Nanobody substitutions against a Veillonella methyltransferase

The target is the methylated-DNA--[protein]-cysteine S-methyltransferase of Veillonella montpellierensis, a member of a family of DNA repair proteins. The site spans two helical stretches and their neighboring loops, where hydrophobic side chains lie among polar and charged ones.

Target sequence: MIYHYQYKTPIFTTINLYATERNLVGLTLPTQTYLMNDPIYTIHKVHENTALLETCNWLSIYLQGRSPSFLPPIAPIGNSFQKTVWQELLTIPYGTTTTYGTVAKKVAILLKKSRMSPQAIGRAVGHNPIPIIIPCHRVIGCQGRLVGYNGGVDAKLTLLHLEGITL

Starting nanobody (VHH) sequence: EVQLVESGGGVVQPGGSLRLSCAASGFTIYGYRLSWVRQAPGKGPEWVSSIFVVFGLSYYADSVKGRFTISRDNSKNTLYLQMNSLRPEDTALYYCAREKLGGGGTFDKSSQGTLVTVSS

Predicted starting complex, target first:
């Protein structure tokens, strides 16, 4: 069973949040679609689900241009490689960027490989089911180029600007 | 005050087992990457194992893979290292460390260490 809550904000109009009883599993911007086939139950009182409530508290801090000091309970659905990439994204400091190549090097070390292609990293970054909180927007291409984003390039630029990053 | 306090070291014969614990206080381990590191006499530090508590994904040095198991108990705020099939070359001071939250992969807190001696 998946609980759904619509978080209203001027910046993106609506952010859709999806959680189990205990963990956030999805976050979508208005241009994205939630692709799980599980039964979805929309709640209108966020305190009915603690993971959604904690996520909304996190978003309220982040969308004011501040770095939240906690992590809401998240459990993104994915394979082991995707989760390895996403955990590395969580280590990228607020207000900074990194490259797909740098992430690839870190993941290769963890997986005991001599090399990891930036393209494989890019695909895993693009499949991030919880954008914003798992900060895939902080990963950029060579020479500061914006190379795709699952919410659109405008959403990525908006998030970077909220964090005080100009490309 | 942020603290990591380890326990469970001792003397064991080759082939034996030990279980190390690392109790955290002053922070919750959720959201952190936690590691075990060891330092043999006269040598530099050697990374042993890490776990990212949020996803439960674990990683091991080749020298210990298949013999050691890292785990955690979020309710006890504690990290564990189960060490099986111990060898004399596993003799070292073992300590736990956490990765700085949002700090780009560096350790910002570590324990003092517990000695593991593997000898007949």
């Amino acid at each position: 069973m998946i609980y759904h809550y619509q978080y209203k904000t001027p910046i993106f109009t609506t952010i859709n949040l999806y959680a189990t009883e205990r963990n956030l599993v999805g976050l979508t911007l208005p241009t994205q679609t939630y692709l799980m086939n599980d039964p979805i139950y929309t709640i209108h009182k966020v305190h009915e689900n603690t993971a959604l409530l904690e996520t909304c508290n996190w978003l309220s801090i982040y969308l004011q241009g501040r770095s939240p000091s906690f992590l809401p309970p998240i459990a993104p659905i994915g394979n082991s490689f995707q989760k390895t990439v996403w955990q590395e994204l969580l280590t990228i400091p607020y207000g900074t960027t990194t490259t797909y190549g740098t992430v690839a090097k870190k993941v290769a070390i963890l997986l005991k490989k001599s090399r990891m292609s930036p393209q494989a990293i890019g695909r895993a970054v693009g499949h991030n089911p919880i954008p914003i909180i798992i900060p895939c927007h902080r990963v950029i291409g060579c020479q500061g180029r914006l190379v795709g984003y699952n919410g659109g390039v405008d959403a990525k630029l908006t998030l970077l600007h909220l964090e005080g990053i100009t490309l | 005050e942020v603290q990591l306090v380890e326990s469970g070291g001792g003397v064991v014969q080759p082939g034996g087992s030990l279980r190390l614990s690392c109790a955290a206080s002053g922070f919750t381990i959720y959201g952190y990457r936690l590691s075990w590191v060891r330092q043999a006499p006269g040598k530099g530090p050697e990374w042993v194992s890490s776990i990212f508590v949020v996803f439960g994904l674990s990683y091991y040095a080749d020298s210990v893979k298949g013999r050691f198991t890292i785990s955690r108990d979020n309710s006890k705020n504690t990290l564990y290292l189960q060490m099986n099939s111990l060898r004399p070359e596993d003799t070292a001071l073992y300590y736990c460390a956490r990765e700085k939250l949002g700090g780009g992969g560096t350790f910002d807190k570590s324990s003092q260490g517990t000695l593991v001696t593997v000898s007949s």

Every structure here comes from a model, and every effect on binding is predicted rather than measured. Numbering is sequential along each chain, not an antibody scheme.

At the start, binder Phe55, in the second binding loop (CDR2), rests against target Ile74, Pro76, Lys83, Trp86, Gln87 and Leu90. Binder Arg33 and Asp62 form salt bridges with target Glu88 and Lys112, respectively. All substitutions are in the binder, and each trial is built on and compared with the running best.

Trial 1. What does Tyr59Thr + Gly102Phe do to the starting design? Result: Computed binding goes down sharply. Binder Tyr59, at the edge of CDR2, hydrogen-bonds to target Thr84 and Gln87 and lies against Leu110, whereas the shorter threonine only grazes Leu110. In CDR3, the new Phe102 reaches target Leu90. The lost tyrosine contacts may outweigh that gain, though either substitution could be responsible. The starting design remains the running best.

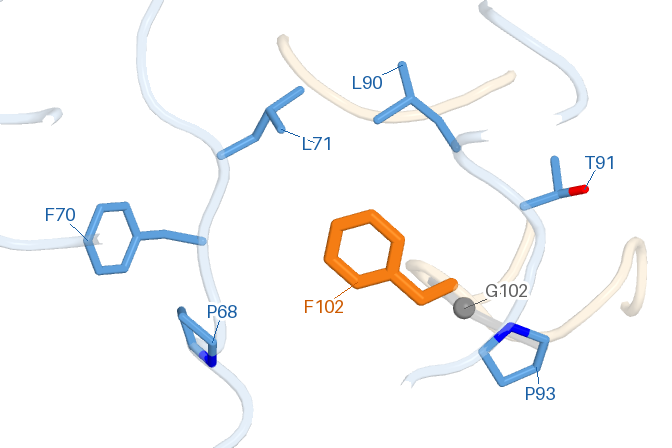
Gly102Phe is shown with target Leu71, Leu90, Thr91 and Pro93, with the old side chain gray, the new one orange and target residues blue. Each close-up shows one of several predicted models, with close polar atoms joined by dashes; a bond that most other predictions lack is treated as absent in the text.

Trial 2. How does Arg33His + Gly103Ile fare? Result: It ranks better and becomes the running best. In CDR1, histidine replaces arginine's salt bridge to target Glu88 with a hydrogen bond. In CDR3, a glycine that hardly meets the target gives way to an isoleucine nestled among target Glu88, Ile92, Thr102, Val103 and Lys106. Binder Glu99 also gains a salt bridge to target Lys106. Covering this partly hydrophobic patch is a plausible source of the gain, but the trial cannot divide the credit.

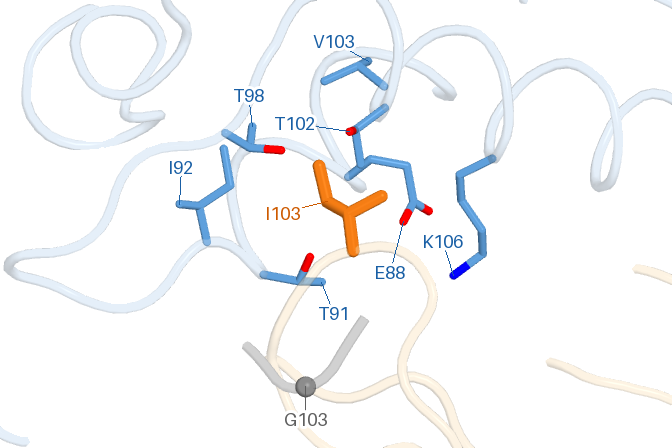
Gly103Ile is shown with target Glu88, Ile92, Thr102, Val103 and Lys106, with the old binder laid onto the new pose.

Trial 3. With His33 and Ile103 carried forward, what comes of Gly31Thr + Tyr59Gln? Result: The calculation strongly disfavors the pair. Beforehand, binder Gly31 in CDR1 brushes target Thr91, while binder Tyr59 hydrogen-bonds to target Gln87 and leans on Leu110. The variant cannot be placed reliably, so its contacts are unknown. Glutamine can hydrogen-bond but lacks the broad ring, which may matter here, as may crowding at position 31.

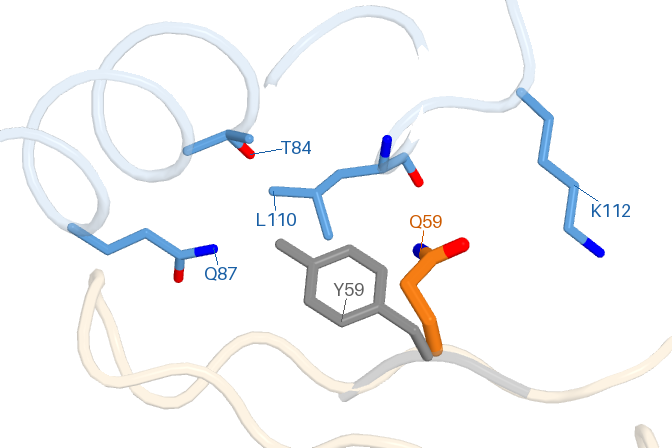
Tyr59Gln is laid onto the earlier pose beside target Thr84, Gln87, Leu110 and Lys112.

Trial 4. Where does Leu57Ile + Leu101Asp rank? Result: Far worse than the running best. In CDR2, isoleucine keeps leucine's contact with target Lys83 but loses Gln87. In CDR3, Leu101 only skims target Thr91 and Pro93, while Asp101 hydrogen-bonds through its backbone to target Lys106. The loop seems to shift: binder Glu99 loses its salt bridge, binder Gly102 loses a backbone hydrogen bond with target Thr91, and binder Ile103 trades target Glu88 for Leu110. One new bond may be poor compensation for these losses.

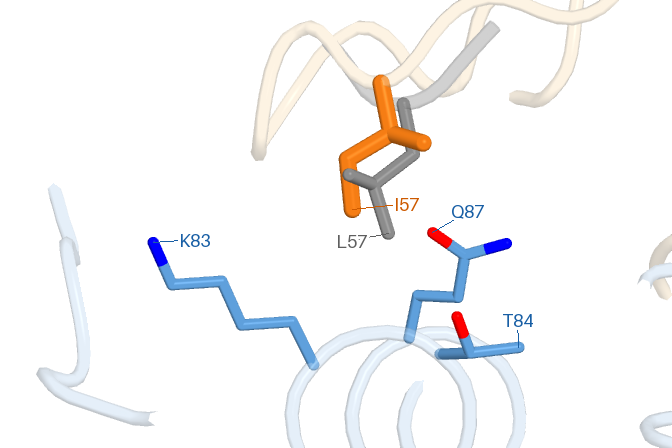
Leu57Ile appears with target Lys83, Thr84 and Gln87.

Trial 5. What should we expect from Ile29Leu + Gly104Ser? Result: A large drop in computed binding. Neither residue at CDR1 position 29 holds a steady target contact, and both residues at CDR3 position 104 merely graze target Lys106. Binder Tyr30 gains a hydrogen bond to the backbone of target Pro72, while binder Ile103 loses target Val103. These small changes do not explain so large an effect.

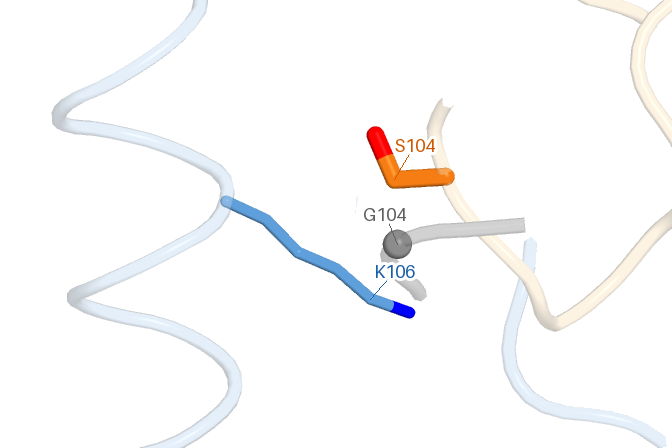
Gly104Ser is drawn with target Lys106.

Trial 6. What happens with Tyr30Val alone? Result: The design ranks worse. This CDR1 tyrosine lies against target Leu71 and hydrogen-bonds to the backbone of Ile74. Valine, short and without a hydroxyl, makes no lasting contact. Binder His33 picks up target Leu110, apparently too little to replace the hold on the target loop.

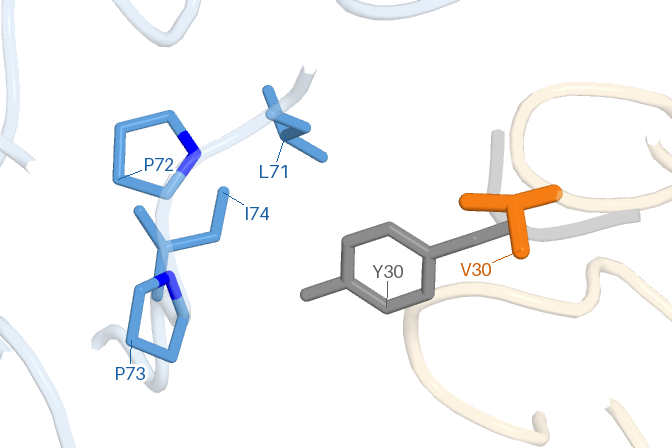
Tyr30Val is shown by target Leu71, Pro72, Pro73 and Ile74.

Trial 7. Which way does Phe52Ser move the prediction? Result: Computed binding goes up, and Ser52 joins the running best. In CDR2, phenylalanine rests on target Gln87 and Leu90; serine stays against Gln87 and adds a hydrogen bond to it. Binder His33, Val53 and Val54 gain contacts with target Thr91, Gln87 and Leu90, respectively. In exchange, binder Val54 leaves target Leu71, binder Leu57 leaves target Gln87, and the backbone of binder Tyr60 loses its hydrogen bond to target Lys112. A small hydroxyl side chain probably suits the glutamine's amide and lets its neighbors settle against the helix.

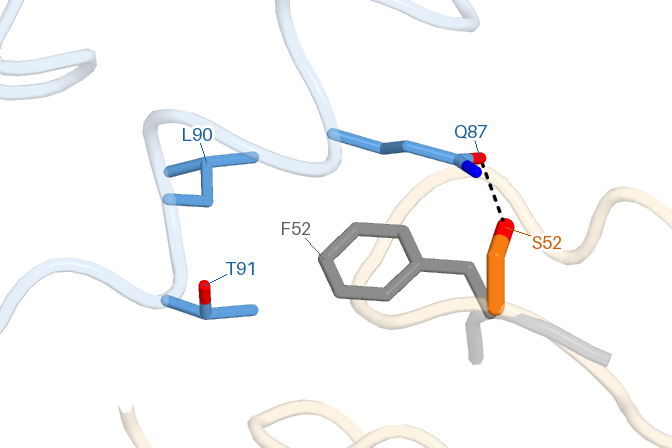
Phe52Ser appears with target Gln87, Leu90 and Thr91.

Trial 8. On this new running best, what does Tyr30Trp do? Result: It is heavily disfavored by the calculation. Tryptophan preserves the contact with target Leu71 but loses the hydrogen bond to the Ile74 backbone. Aromatic packing alone seems insufficient here, and the larger ring may be unable to aim its NH where tyrosine puts its hydroxyl.

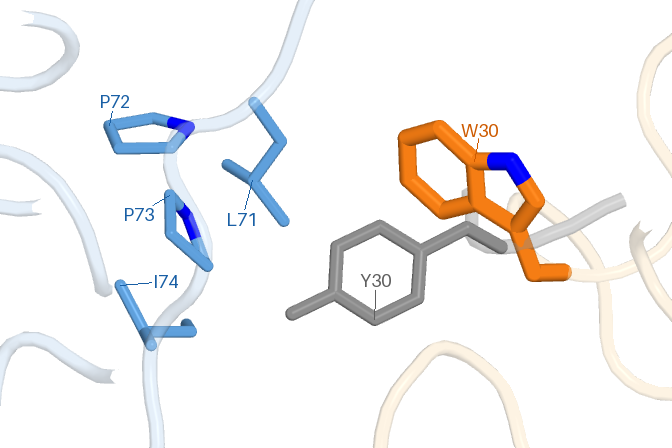
Tyr30Trp is drawn with target Leu71, Pro72, Pro73 and Ile74.

Trial 9. What follows from the reversion Ile103Gly? Result: Computed binding falls steeply. Glycine removes the side chain that meets target Glu88, Ile92, Thr102, Val103 and Lys106, and the model finds no dependable arrangement for the complex. This single substitution shows that the running best relies on Ile103 in the prediction, probably because it spans both helical stretches.

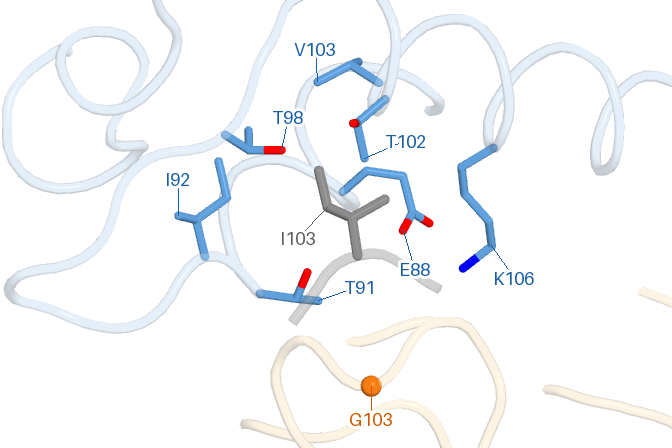
Ile103Gly is laid onto the earlier pose with target Glu88, Ile92, Thr102, Val103 and Lys106.

Trial 10. How does Val54Phe + Gly102Ser compare? Result: It ranks far worse. In the running best, binder Val54 fits against target Ile74 and Leu90, and binder Gly102 shares a backbone-to-backbone hydrogen bond with target Thr91. The variant's placement is too uncertain to give contacts. Phenylalanine may crowd a space sized for valine, or serine may restrict a backbone shape that glycine allows.

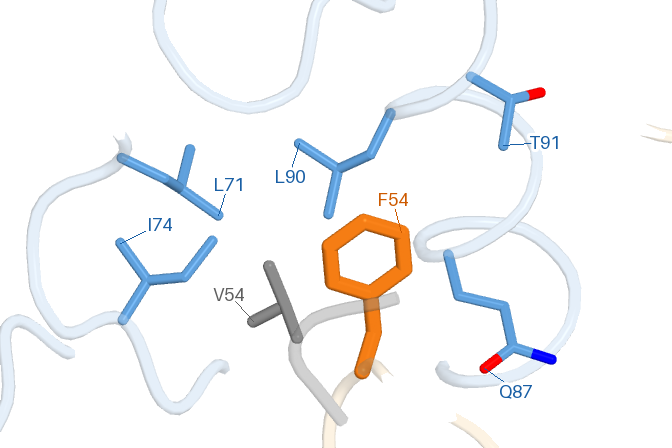
Val54Phe is shown with target Leu71, Ile74, Gln87, Leu90 and Thr91.

Trial 11. What does the calculation make of His33Arg + Val53Asp? Result: The pair is strongly disfavored. Binder His33 touches target Gln87 and Thr91 and hydrogen-bonds to Glu88, while binder Val53 sits against target Gln87. No trustworthy complex emerges after the change. Burying aspartate's charge could be costly, and arginine, though it pairs with target Glu88 at the start, may fit the altered interface less well.

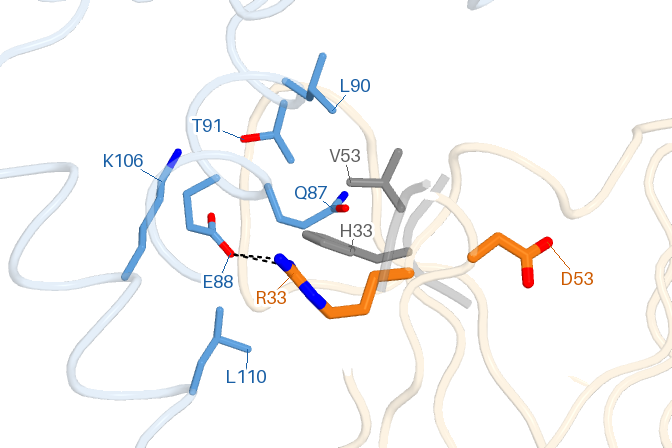
His33Arg + Val53Asp is drawn with target Gln87, Glu88, Leu90 and Thr91.

Trial 12. And what of His33Arg + Lys100Tyr? Result: Computed binding goes far down. Binder Lys100, in CDR3, has no stable target contact to lose, whereas His33 engages target Gln87, Glu88 and Thr91. Again the variant cannot be positioned with confidence. Arginine's presence in both trials casts suspicion on it, but neither tests it alone.

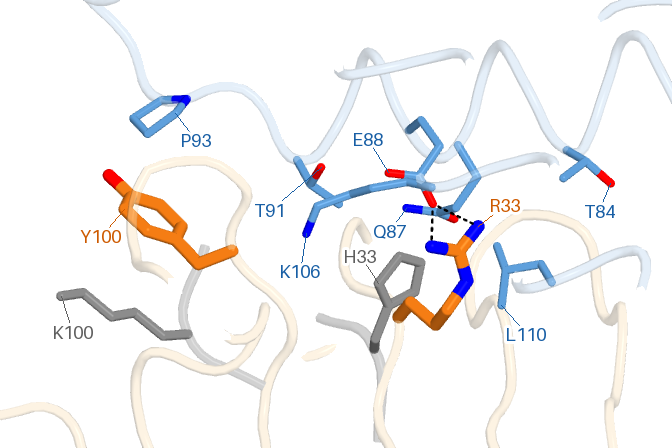
His33Arg + Lys100Tyr appears with target Gln87, Glu88, Thr91, Pro93 and Lys106.

Trial 13. What is the effect of Gly31Trp + Phe55Glu? Result: The variant ranks much worse. Binder Gly31 only brushes target Leu71, but binder Phe55 covers a broad patch that includes target Ile74, Pro76, Trp86 and Leu90. The new contacts cannot be read reliably. A carboxylate is probably a poor match for that largely nonpolar surface, even with target Lys83 nearby, and tryptophan's bulk may add its own penalty.

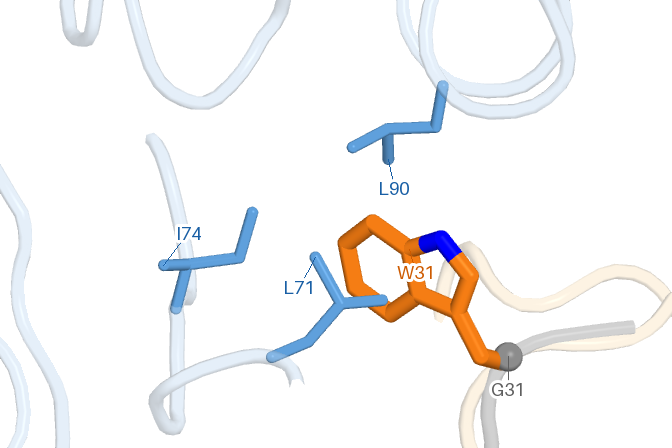
Gly31Trp is laid onto the earlier pose near target Leu71, Ile74 and Leu90.

Trial 14. Does Leu101Met + Ile103Phe raise or lower computed binding? Result: It goes down. Methionine turns leucine's glancing touch on target Thr91 into a packing contact, and phenylalanine meets the same target residues as isoleucine. Across the interface, however, binder Phe55 loses target Leu90. Added bulk in CDR3 may nudge the binder at CDR2's expense, although the two substitutions cannot be separated.

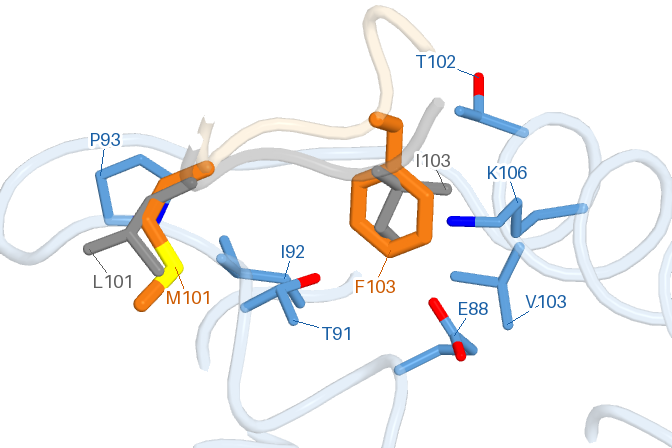
Leu101Met + Ile103Phe is shown with target Glu88, Thr91, Ile92, Val103 and Lys106.

Trial 15. Where does Ser52Tyr + Ile103Gly land? Result: It ranks far below the running best. Tyrosine lies on target Gln87 and Leu90, as the original phenylalanine does, without serine's hydrogen bond. Binder Val54 regains target Leu71 and binder Tyr60 regains target Lys112, but binder His33 and Val53 lose their packing against the helix. Glycine leaves isoleucine's patch vacant. Trials 7 and 9 suggest that both substitutions contribute.

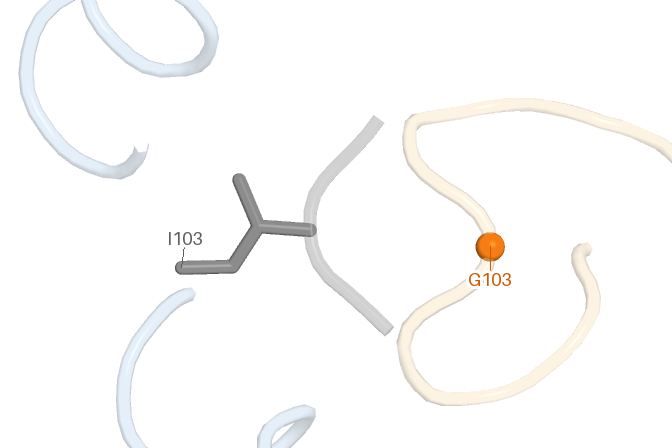
Ile103Gly is shown with the old binder laid onto the new pose.

Trial 16. How does the design respond to Tyr30Phe? Result: Computed binding drops sharply. Tyrosine touches target Leu71 and hydrogen-bonds to the Ile74 backbone; with only its hydroxyl removed, the binder has no reliable placement. Valine and tryptophan also lack that group, so the bond probably matters. The contacts do not explain why valine costs the least.

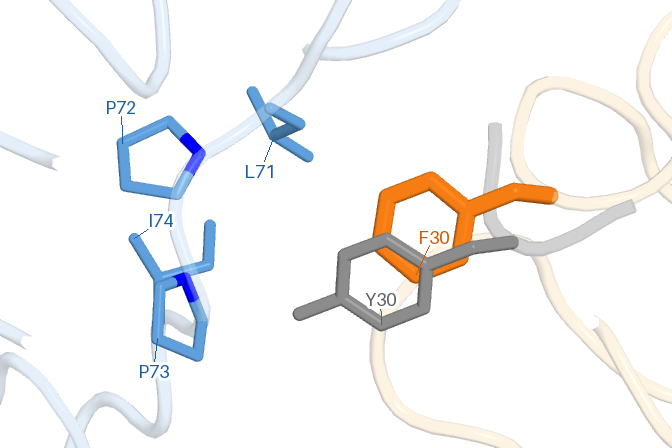
Tyr30Phe appears beside target Leu71, Pro72, Pro73 and Ile74.

Trial 17. What does Leu101Asn bring? Result: The calculation disfavors it by a wide margin. Leucine's light touch on target Thr91 and Pro93 gives way to a backbone hydrogen bond to target Lys106, as with aspartate. Binder Gly102 again loses its bond to target Thr91. Binder Ile103 exchanges target Glu88 and Ile92 for Leu110, and binder Val53 gains target Leu90. Leu101 may therefore help hold CDR3 in shape despite scarcely meeting the target.

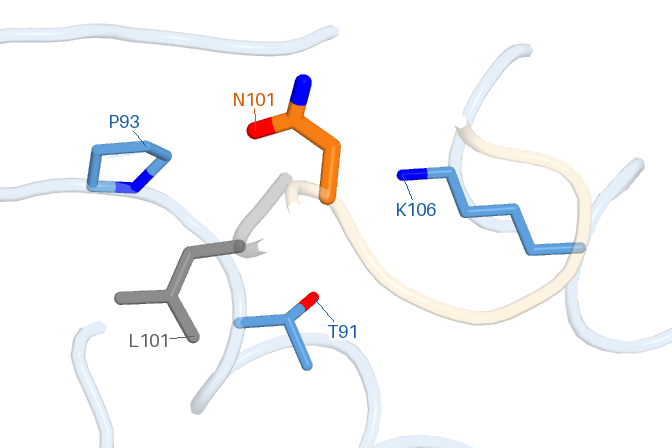
Leu101Asn is drawn with target Thr91, Pro93 and Lys106.

The overall best is the design from trial 7, carrying Arg33His + Phe52Ser + Gly103Ile. It ranks far better than the start, and its interface is predicted with confidence.

Final sequence: EVQLVESGGGVVQPGGSLRLSCAASGFTIYGYHLSWVRQAPGKGPEWVSSISVVFGLSYYADSVKGRFTISRDNSKNTLYLQMNSLRPEDTALYYCAREKLGIGGTFDKSSQGTLVTVSS

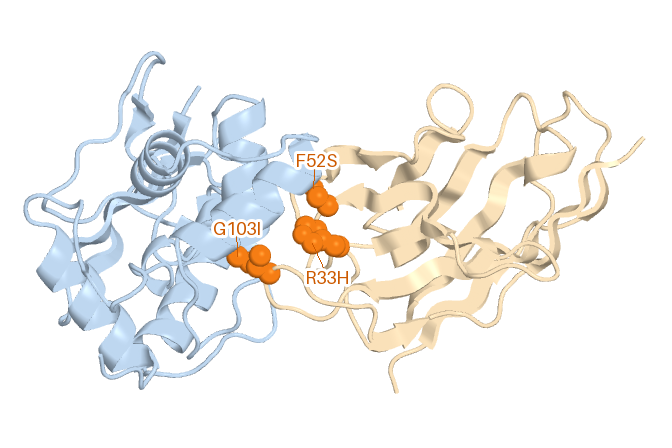
The whole final complex shows the target in pale blue and the binder in pale orange, with side chains that differ from the start as orange spheres.

What, then, does this target want from a binder? Single substitutions give the clearest evidence. The predictions favor a branched hydrophobic isoleucine at binder position 103, against target Ile92 and Val103; a small, hydrogen-bonding serine at 52, facing target Gln87; and a tyrosine at 30, with a hydroxyl to reach the backbone of target Ile74. They also favor leucine over asparagine at binder position 101.

With less certainty, because the evidence comes from pairs, the predictions favor keeping binder Val54 and Phe55 on the nonpolar patch around target Ile74 and Leu90. The same holds for binder His33, Tyr59 and Gly102, which hydrogen-bond to target Glu88, Gln87 and Thr91, respectively. They argue against aromatic bulk at binder position 52 and, more tentatively, against extra bulk at 31, 54, 102 or 103 and acidic residues at 53, 55 or 101. A new contact is generally not favored when it comes with a shift that pulls CDR3 from its backbone bond to target Thr91.